Improving a nanobody against the Panacea domain-containing protein from Kocuria palustris, one mutant at a time

The target is a Panacea domain-containing protein from the bacterium Kocuria palustris, and the stretch used here may be only one domain of it. Panacea domains are best known as antitoxins in bacterial toxin-antitoxin systems. The binder is a nanobody of 118 residues. Everything below, poses and rankings alike, was computed from predicted structures; nothing was measured, so whether any of these designs binds is unknown.

Target sequence: MSTPESRSVLDVATYILERAEAPMTQRKLHQLCYLAHAWHLAITSRPLFHEPIMAGPDGVWIPALDEALED

Starting nanobody: QVQLQESGGGLVQAGGSLRLSCAASGSDYVFIGMGWYRQAPGKEREFVAAILFLSRTEYADSVKGRFTISRDNAKNTVYLQMNSLKPEDTAVYYCAVLVGMSLRPAYWGQGTQVTVSS

Folding the sequences together gives this model.
């Protein structure tokens, strides 16, 4: 199985945003994507997406999502 | 408590340009969807422009090619560059935070007056 340079976390984020009933901040989107990944891993023993997830002082951070918000 | 502060409005001659800014405060984080609406006297508030996830932009037909929405995430600020202004662009312009990937506004700024004289 390859580690794709895909937009798979971007698909997860898009899915979440399409179902949102309130405004979404960047931080909340990162948290929800991580939660979806963690839940999927717990249930299936496989990652939901392969983009890197980083740890920082404010919690988890997914660089691909930051890049998606840039002009 | 999120607050949106618009600036850059004013009086301008037809054919002129203005750049509106909307700074978000009370949140340490950028909102995914932001946009601009406007309301002329006696009319309903109408959609102008939005910037969404993946930097996707949407424009009302009446402003396409003349207005450009952009953002600077480091400043938590959204801009509306308005060129080739017409008297019918006269309105109060409101910044808005949008729901998800939609154009539905959730939070509004206080508005900035744009007046285009002929």
């Amino acid at each position: 199985m390859s580690t794709p340079e895909s937009r798979s976390v971007l698909d997860v984020a898009t899915y979440i945003l399409e179902r949102a009933e309130a405004p979404m901040t960047q931080r909340k989107l990162h948290q929800l994507c991580y939660l979806a990944h963690a839940w999927h891993l717990a249930i299936t023993s496989r990652p939901l997406f392969h983009e890197p997830i980083m740890a920082g002082p404010d919690g988890v951070w997914i660089p691909a999502l930051d890049e998606a918000l840039e002009d | 408590q999120v607050q949106l502060q618009e600036s850059g409005g004013g009086l301008v001659q037809a054919g002129g340009s203005l750049r509106l800014s909307c700074a978000a405060s009370g949140s340490d984080y950028v909102f995914i969807g932001m946009g601009w609406y406007r309301q002329a006297p006696g009319k309903e508030r109408e959609f102008v422009a939005a910037i969404l996830f993946l930097s996707r932009t949407e424009y009302a037909d009446s402003v396409k090619g003349r207005f450009t929405i952009s953002r600077d995430n480091a400043k938590n600020t959204v801009y509306l560059q308005m060129n080739s202004l017409k008297p019918e662009d006269t309105a109060v312009y409101y910044c808005a935070v949008l729901v998800g990937m939609s154009l539905r506004p959730a939070y509004w700024g206080q508005g900035t007056q744009v007046t285009v004289s002929s």

Residues are numbered sequentially along each chain, so the nanobody numbers are not from an antibody scheme. The site is a largely greasy surface formed by helices and a loop. The target's Leu17, Leu29, Leu65 and Leu69 supply much of the grease, Pro23 and Met24 sit on the loop, and Arg27, Glu70 and Asp71 add charge. In the starting pose, the nanobody's Ile32 (CDR1) and Phe53 (CDR2) lay against the leucines, Leu54 (CDR2) met the target's Leu10 and Ala68, and CDR3 covered Pro23, Leu17 and the loop between them.

The first mutant carried p.Ser55Gly in CDR2 and p.Val97Arg, p.Leu98Pro and p.Tyr107Phe in CDR3. Ser55 had hydrogen-bonded to the backbone of the target's Glu70, Val97 and Tyr107 had packed against Pro23, and Leu98 had only grazed that proline. The combination is predicted to diminish binding severely, so the starting nanobody remained the working design. No reliable pose came out, so the contacts cannot say which mutation did the harm.

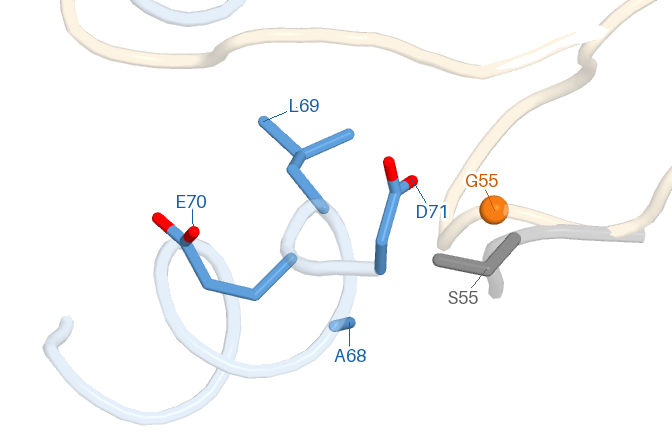
p.Ser55Gly near the target's Ala68, Leu69, Glu70 and Asp71, with the old side chain in gray, the new one in orange and the target in blue, laid onto the earlier pose. Only one of the repeated predictions is pictured each time, with dashes for its possible hydrogen bonds; the text goes by what most predictions agree on, which may be fewer bonds.

The next mutant paired p.Leu54Phe in CDR2 with p.Gly100Tyr in CDR3. Leu54 had packed on the target's Leu10 and Ala68, while Gly100 had made only slight contact around Leu17, Ala20 and Ala22. Predicted affinity is lower, and the pair was dropped. Phe54 kept both of its neighbors and Tyr100 packed on Leu17, but the nanobody's Met101 lost its packing and backbone hydrogen bond there. The bulk of Tyr100 may have displaced Met101, though the two mutations were not separated.

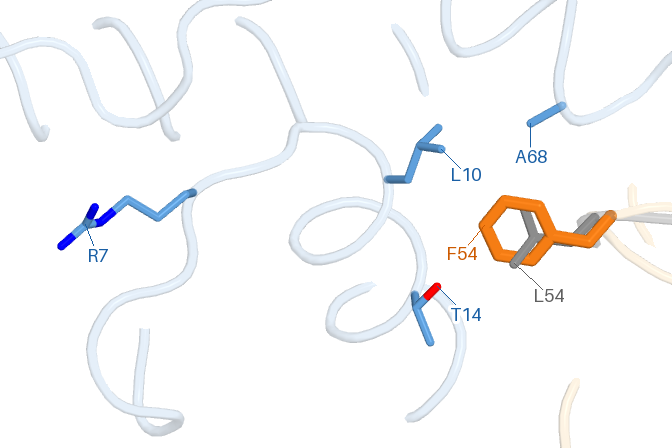
p.Leu54Phe beside the target's Arg7, Leu10, Thr14 and Ala68.

Then came p.Ser27Glu in CDR1 with p.Tyr107Arg in CDR3. Ser27 had touched the target's Thr25 only lightly, and Tyr107 had packed on Pro23. The mutant comes out level with the working design in the prediction, and was not carried forward. Neither new side chain held a steady contact with the target. Losing Tyr107's packing thus carried no visible net cost, which suggests that this contact contributed little.

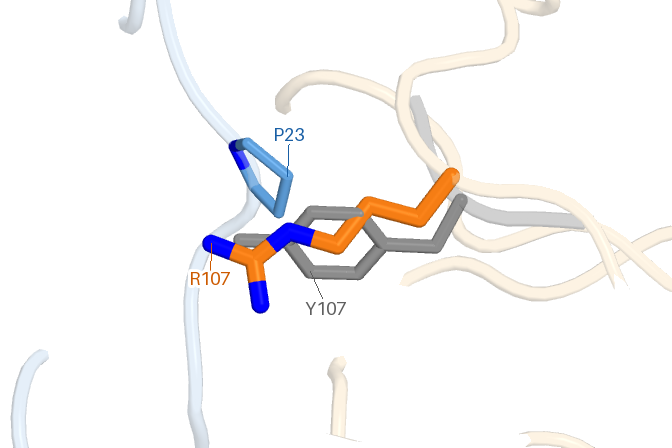
p.Tyr107Arg near the target's Pro23.

The following mutant joined p.Val30Phe in CDR1 to p.Met101Ser in CDR3. Val30 had offered the target's Gln26 only a backbone-to-backbone hydrogen bond; Met101 had packed on Leu17 and shared a backbone hydrogen bond with it. This pair is predicted to boost binding, and it became the working design. Phe30 kept the backbone bond and added packing on Gln26 and Leu69, where a large aromatic ring plausibly suits the greasy surface. Ser101 still packed on Leu17, and Gly100 gained a backbone bond with Ala22. The share owed to each mutation is unknown.

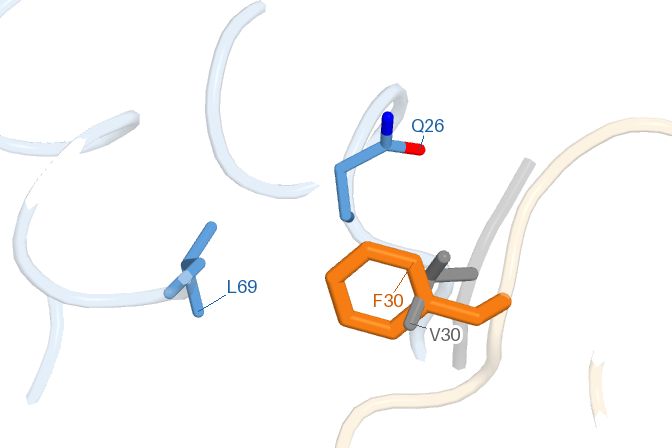
p.Val30Phe beside the target's Gln26 and Leu69.

On that background, one mutant combined p.Phe30Val and p.Ile32Tyr in CDR1, p.Ser55Gly in CDR2 and p.Ser101Ile in CDR3. Phe30 had the contacts just described, Ile32 packed amid the target's Leu17, Met24, Leu29 and Leu69, Ser55 now hydrogen-bonded to Asp71, and Ser101 packed on Leu17. Affinity is expected to be sharply reduced, and the working design stood. The pose shifted: Val30 moved in among the residues Ile32 had covered, while Tyr32 went to Leu17 and Glu18. Gly55 has no side chain to replace the serine's hydrogen bond, but with four mutations at once the cause stays open.

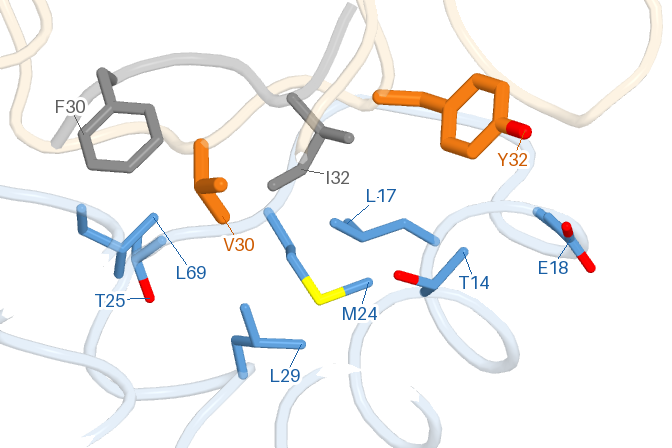
p.Phe30Val and p.Ile32Tyr near the target's Thr14, Leu17, Glu18, Met24, Thr25, Leu29 and Leu69, with the old nanobody laid onto the new pose.

A single mutation, p.Phe30Arg, tested the same CDR1 position, where Phe30 packed on the target's Gln26 and Leu69. Predicted affinity is about the same, so Phe30 stayed. Arg30 held on to Gln26, gave up Leu69 and formed a salt bridge with Glu70. The new charge pairing may have roughly paid for the lost greasy contact.

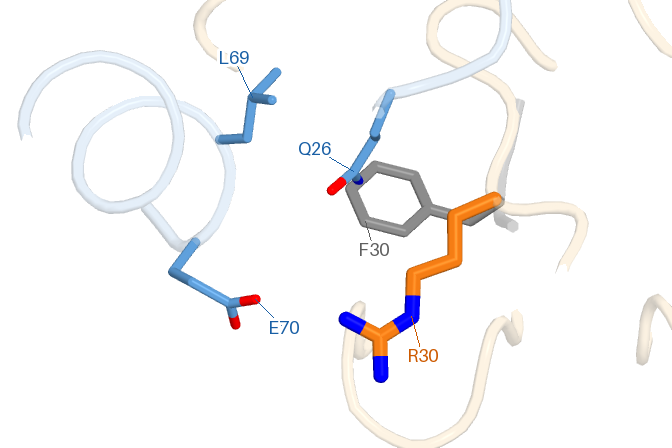
p.Phe30Arg beside the target's Gln26, Leu69 and Glu70.

Two CDR3 mutations were made together next, p.Gly100Asn and p.Ala106Ile. Gly100 had a backbone-to-backbone hydrogen bond with the target's Ala22, and Ala106 packed on Pro23. The pair comes out far behind in the prediction and was discarded. Asn100 packed on Leu17 but lost the bond to Ala22, and Ser101 lost its packing on Leu17, while Ile106 stayed against Pro23. Added size at position 100 may have disturbed a tight fit, although Ile106 cannot be excluded.

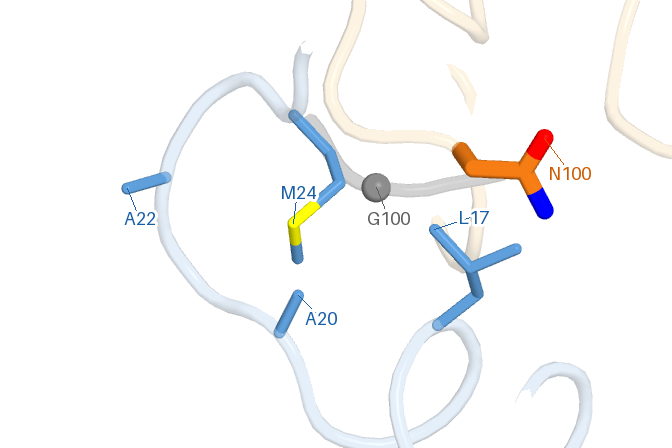
p.Gly100Asn near the target's Leu17, Ala20, Ala22 and Met24.

Another mutant held p.Phe30Leu in CDR1 and p.Leu98Ile in CDR3. Phe30 packed on the target's Gln26 and Leu69, whereas Leu98 merely skimmed Pro23. The change is predicted to diminish binding by a wide margin, leaving the working design as it was. Leu30 kept only the packing on Gln26, and the nanobody's Phe53 lost Leu29 and Leu65. A smaller side chain without a ring covers less surface, which may be part of the reason; Ile98 had no steady contact to explain its share.

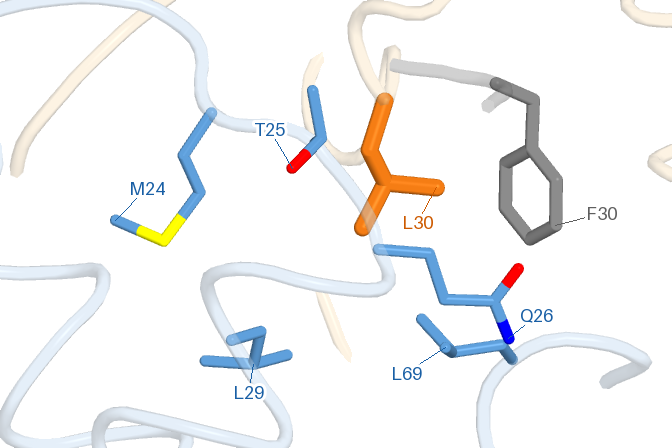
p.Phe30Leu beside the target's Met24, Thr25, Gln26, Leu29 and Leu69.

The next pair was p.Phe30Tyr in CDR1 and p.Leu54Ile in CDR2. Phe30 had its usual packing on the target's Gln26 and Leu69, and Leu54 lay on Ala68. Predicted affinity is much lower, and neither mutation was kept. The pose shifted, with Tyr30 packing on Leu17, Gln26 and Leu29 and hydrogen-bonding to Asp66, while Ile54 made only passing contact with Leu10 and Thr14. The new polar contact did not rescue the ranking, and the weaker hold at position 54 may have contributed.

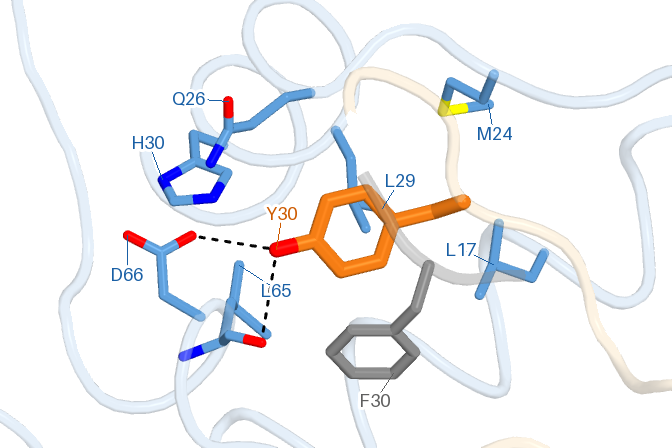
p.Phe30Tyr near the target's Leu17, Met24, Gln26, Leu29, His30, Leu65 and Asp66, with the old nanobody laid onto the new pose.

The mutant after that changed one CDR1 residue, p.Ile32Asn. Ile32 packed on the target's Leu17, Met24, Thr25, Gln26, Leu29 and Leu69, with a backbone-to-backbone hydrogen bond to Met24. It comes out ahead in the prediction and became the working design. The pose shifted: Asn32 settled on Pro23 and Met24, its side chain hydrogen-bonding to Met24's backbone, and Phe31 left Pro23 to pack in the leucine-rich pocket. The likely gain is that a large aromatic residue now filled the pocket while a polar one sat at the loop.

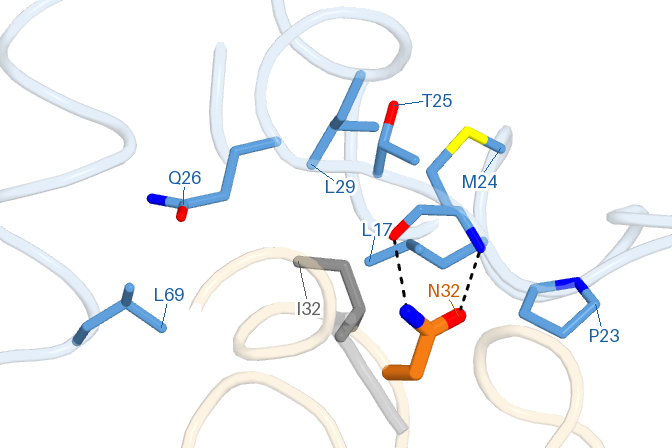
p.Ile32Asn near the target's Leu17, Pro23, Met24, Thr25, Gln26, Leu29 and Leu69.

With Asn32 in place, p.Leu98Gly was tried alone in CDR3. Leu98 had no steady contact with the target. The mutation is nevertheless expected to reduce affinity drastically, and Leu98 was retained. No trustworthy pose was obtained, so contacts do not explain the result. Glycine is small and flexible, so Leu98 may matter for holding the loop's shape rather than for touching the target.

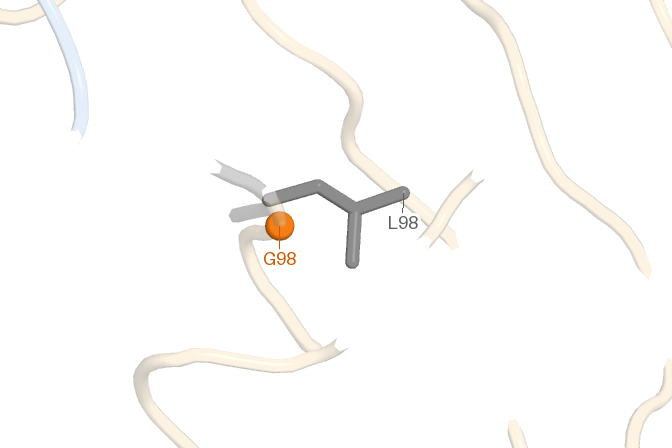
p.Leu98Gly in CDR3, where no target residue is close enough to be drawn.

In CDR2, p.Phe53Met was tested by itself. Phe53 packed on the target's Ala13, Leu17 and Ala68. Predicted affinity is far lower, so Phe53 stayed. Met53 kept Ala13 and Leu17 but lost Ala68. Methionine is greasy too, which suggests that the flat aromatic ring, and not greasiness alone, was useful here.

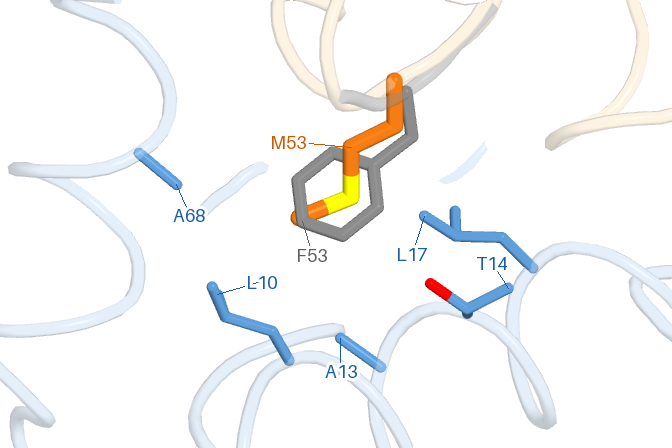
p.Phe53Met beside the target's Leu10, Ala13, Thr14, Leu17 and Ala68.

Another single mutation, p.Phe31Asn, fell in CDR1. Phe31 packed on the target's Leu17, Gln26, Leu29, His30, Leu65 and Leu69. Binding is predicted to weaken greatly, and the working design was unchanged. Asn31 reached only Leu17 and Leu29. A small polar side chain probably fills this greasy pocket poorly.

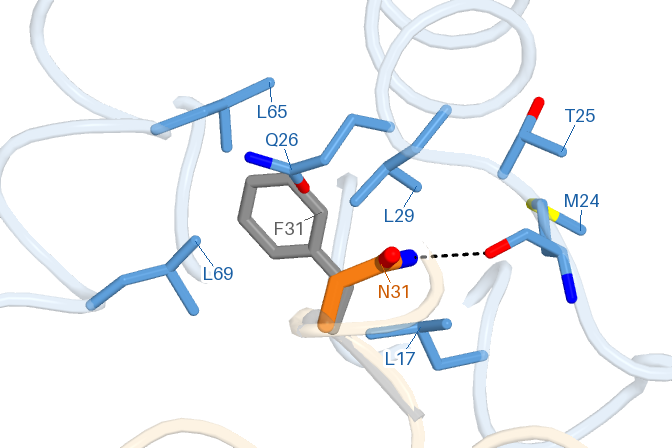
p.Phe31Asn near the target's Leu17, Met24, Thr25, Gln26, Leu29, Leu65 and Leu69.

A four-part mutant brought p.Phe30Arg and p.Phe31Tyr in CDR1, p.Leu52Phe in CDR2 and p.Ser102Thr in CDR3. Phe30 packed on the target's Leu69, Phe31 filled the pocket, Leu52 had no steady contact, and Ser102 brushed Leu17. The set is predicted to enhance affinity and was carried forward as the working design. Tyr31 kept most of the packing and added hydrogen bonds to His30 and Asp66 and to the backbones of Leu65 and Asp66. An aromatic ring with a polar group plausibly suits a greasy pocket with a polar edge. Arg30 still packed on Leu69, and Phe52 gained no steady contact; the credit cannot be divided.

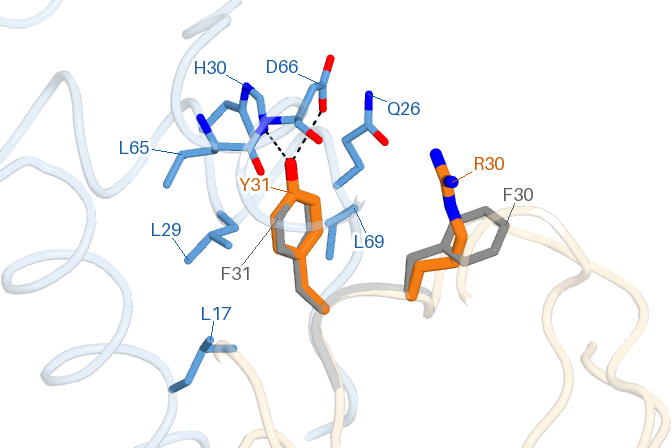
p.Phe31Tyr and p.Phe30Arg near the target's Leu17, Gln26, Leu29, His30, Leu65, Asp66 and Leu69.

CDR1 changed again with p.Tyr29Asp and p.Tyr31Leu. Tyr29 packed on the target's Pro23, and Tyr31 held the pocket contacts just described. The double mutant comes out far behind in the prediction and was set aside. The pose shifted, Asp29 bonded to Thr25 and to Arg27's backbone, and Leu31 was left with faint contact at Met24 and Thr25. Leucine cannot replace the tyrosine's hydrogen bonds, a probable part of the loss.

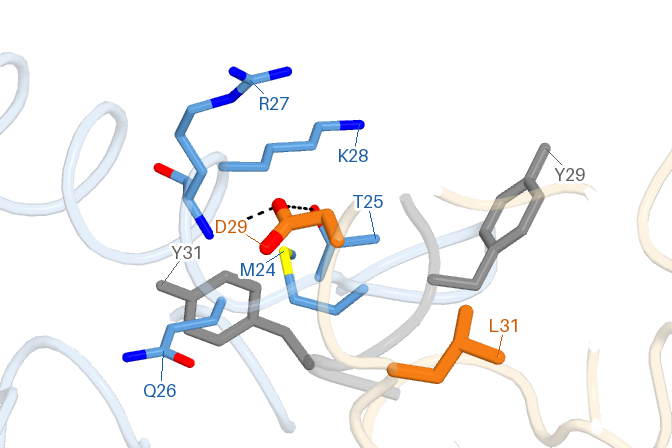
p.Tyr31Leu and p.Tyr29Asp near the target's Met24, Thr25, Gln26, Arg27 and Lys28, with the old nanobody laid onto the new pose.

One more mutant combined p.Tyr31Arg in CDR1 with p.Gly100His in CDR3. Tyr31 was in the pocket, and Gly100 lightly touched the target's Leu17, Ala20 and Ala22. Affinity is expected to fall steeply, and the working design held. No dependable pose emerged to show why. A charged side chain is a poor match for a greasy pocket, but His100 may share the blame.

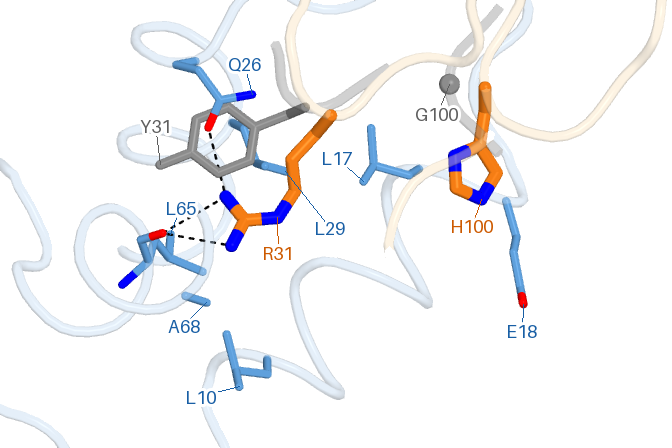
p.Tyr31Arg and p.Gly100His near the target's Leu10, Leu17, Glu18, Gln26, Leu29, Leu65 and Ala68.

The best design overall was therefore the one with Arg30, Tyr31, Asn32, Phe52, Ser101 and Thr102, and its predicted affinity is far higher than that of the starting nanobody.

Final nanobody: QVQLQESGGGLVQAGGSLRLSCAASGSDYRYNGMGWYRQAPGKEREFVAAIFFLSRTEYADSVKGRFTISRDNAKNTVYLQMNSLKPEDTAVYYCAVLVGSTLRPAYWGQGTQVTVSS

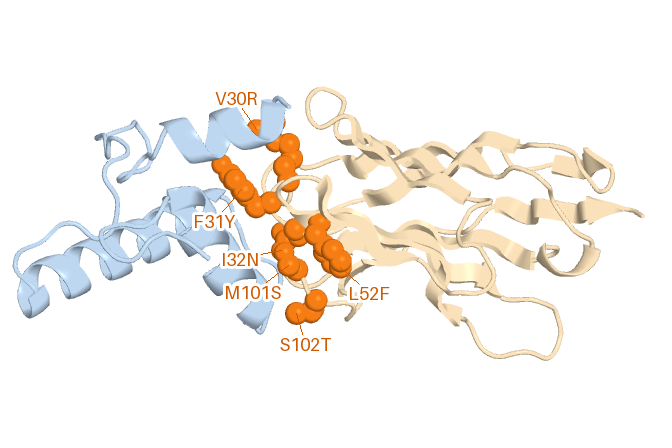
The whole final complex, with the target in pale blue, the nanobody in pale orange and the side chains that differ from the start as orange spheres.

As for what this target wants, the predictions favor a large aromatic residue at nanobody position 31, set among the target's Leu29, Leu65 and Leu69. Asparagine alone did badly there, and leucine and arginine did badly in pairs; tyrosine arrived in a winning set and can also reach His30 and Asp66. Position 32 favors asparagine, which bonds to Met24's backbone beside Pro23. Position 53 favors phenylalanine over methionine, against Ala13 and Leu17. Position 30 depends on its surroundings: phenylalanine and arginine both served, while valine, leucine and tyrosine appeared only in losing combinations.

In CDR3, it looks wise to keep Leu98, whose replacement by glycine alone was costly despite its lack of steady target contact. Gly100 is also best left small, since tyrosine, asparagine and histidine all came with losses, though never alone. Leu54 against Leu10 and Ala68, and Ser55 near Glu70 and Asp71, are sensible to keep, on similarly mixed evidence. The main things to avoid are a small polar residue or a charge in the leucine pocket, and added bulk at position 100.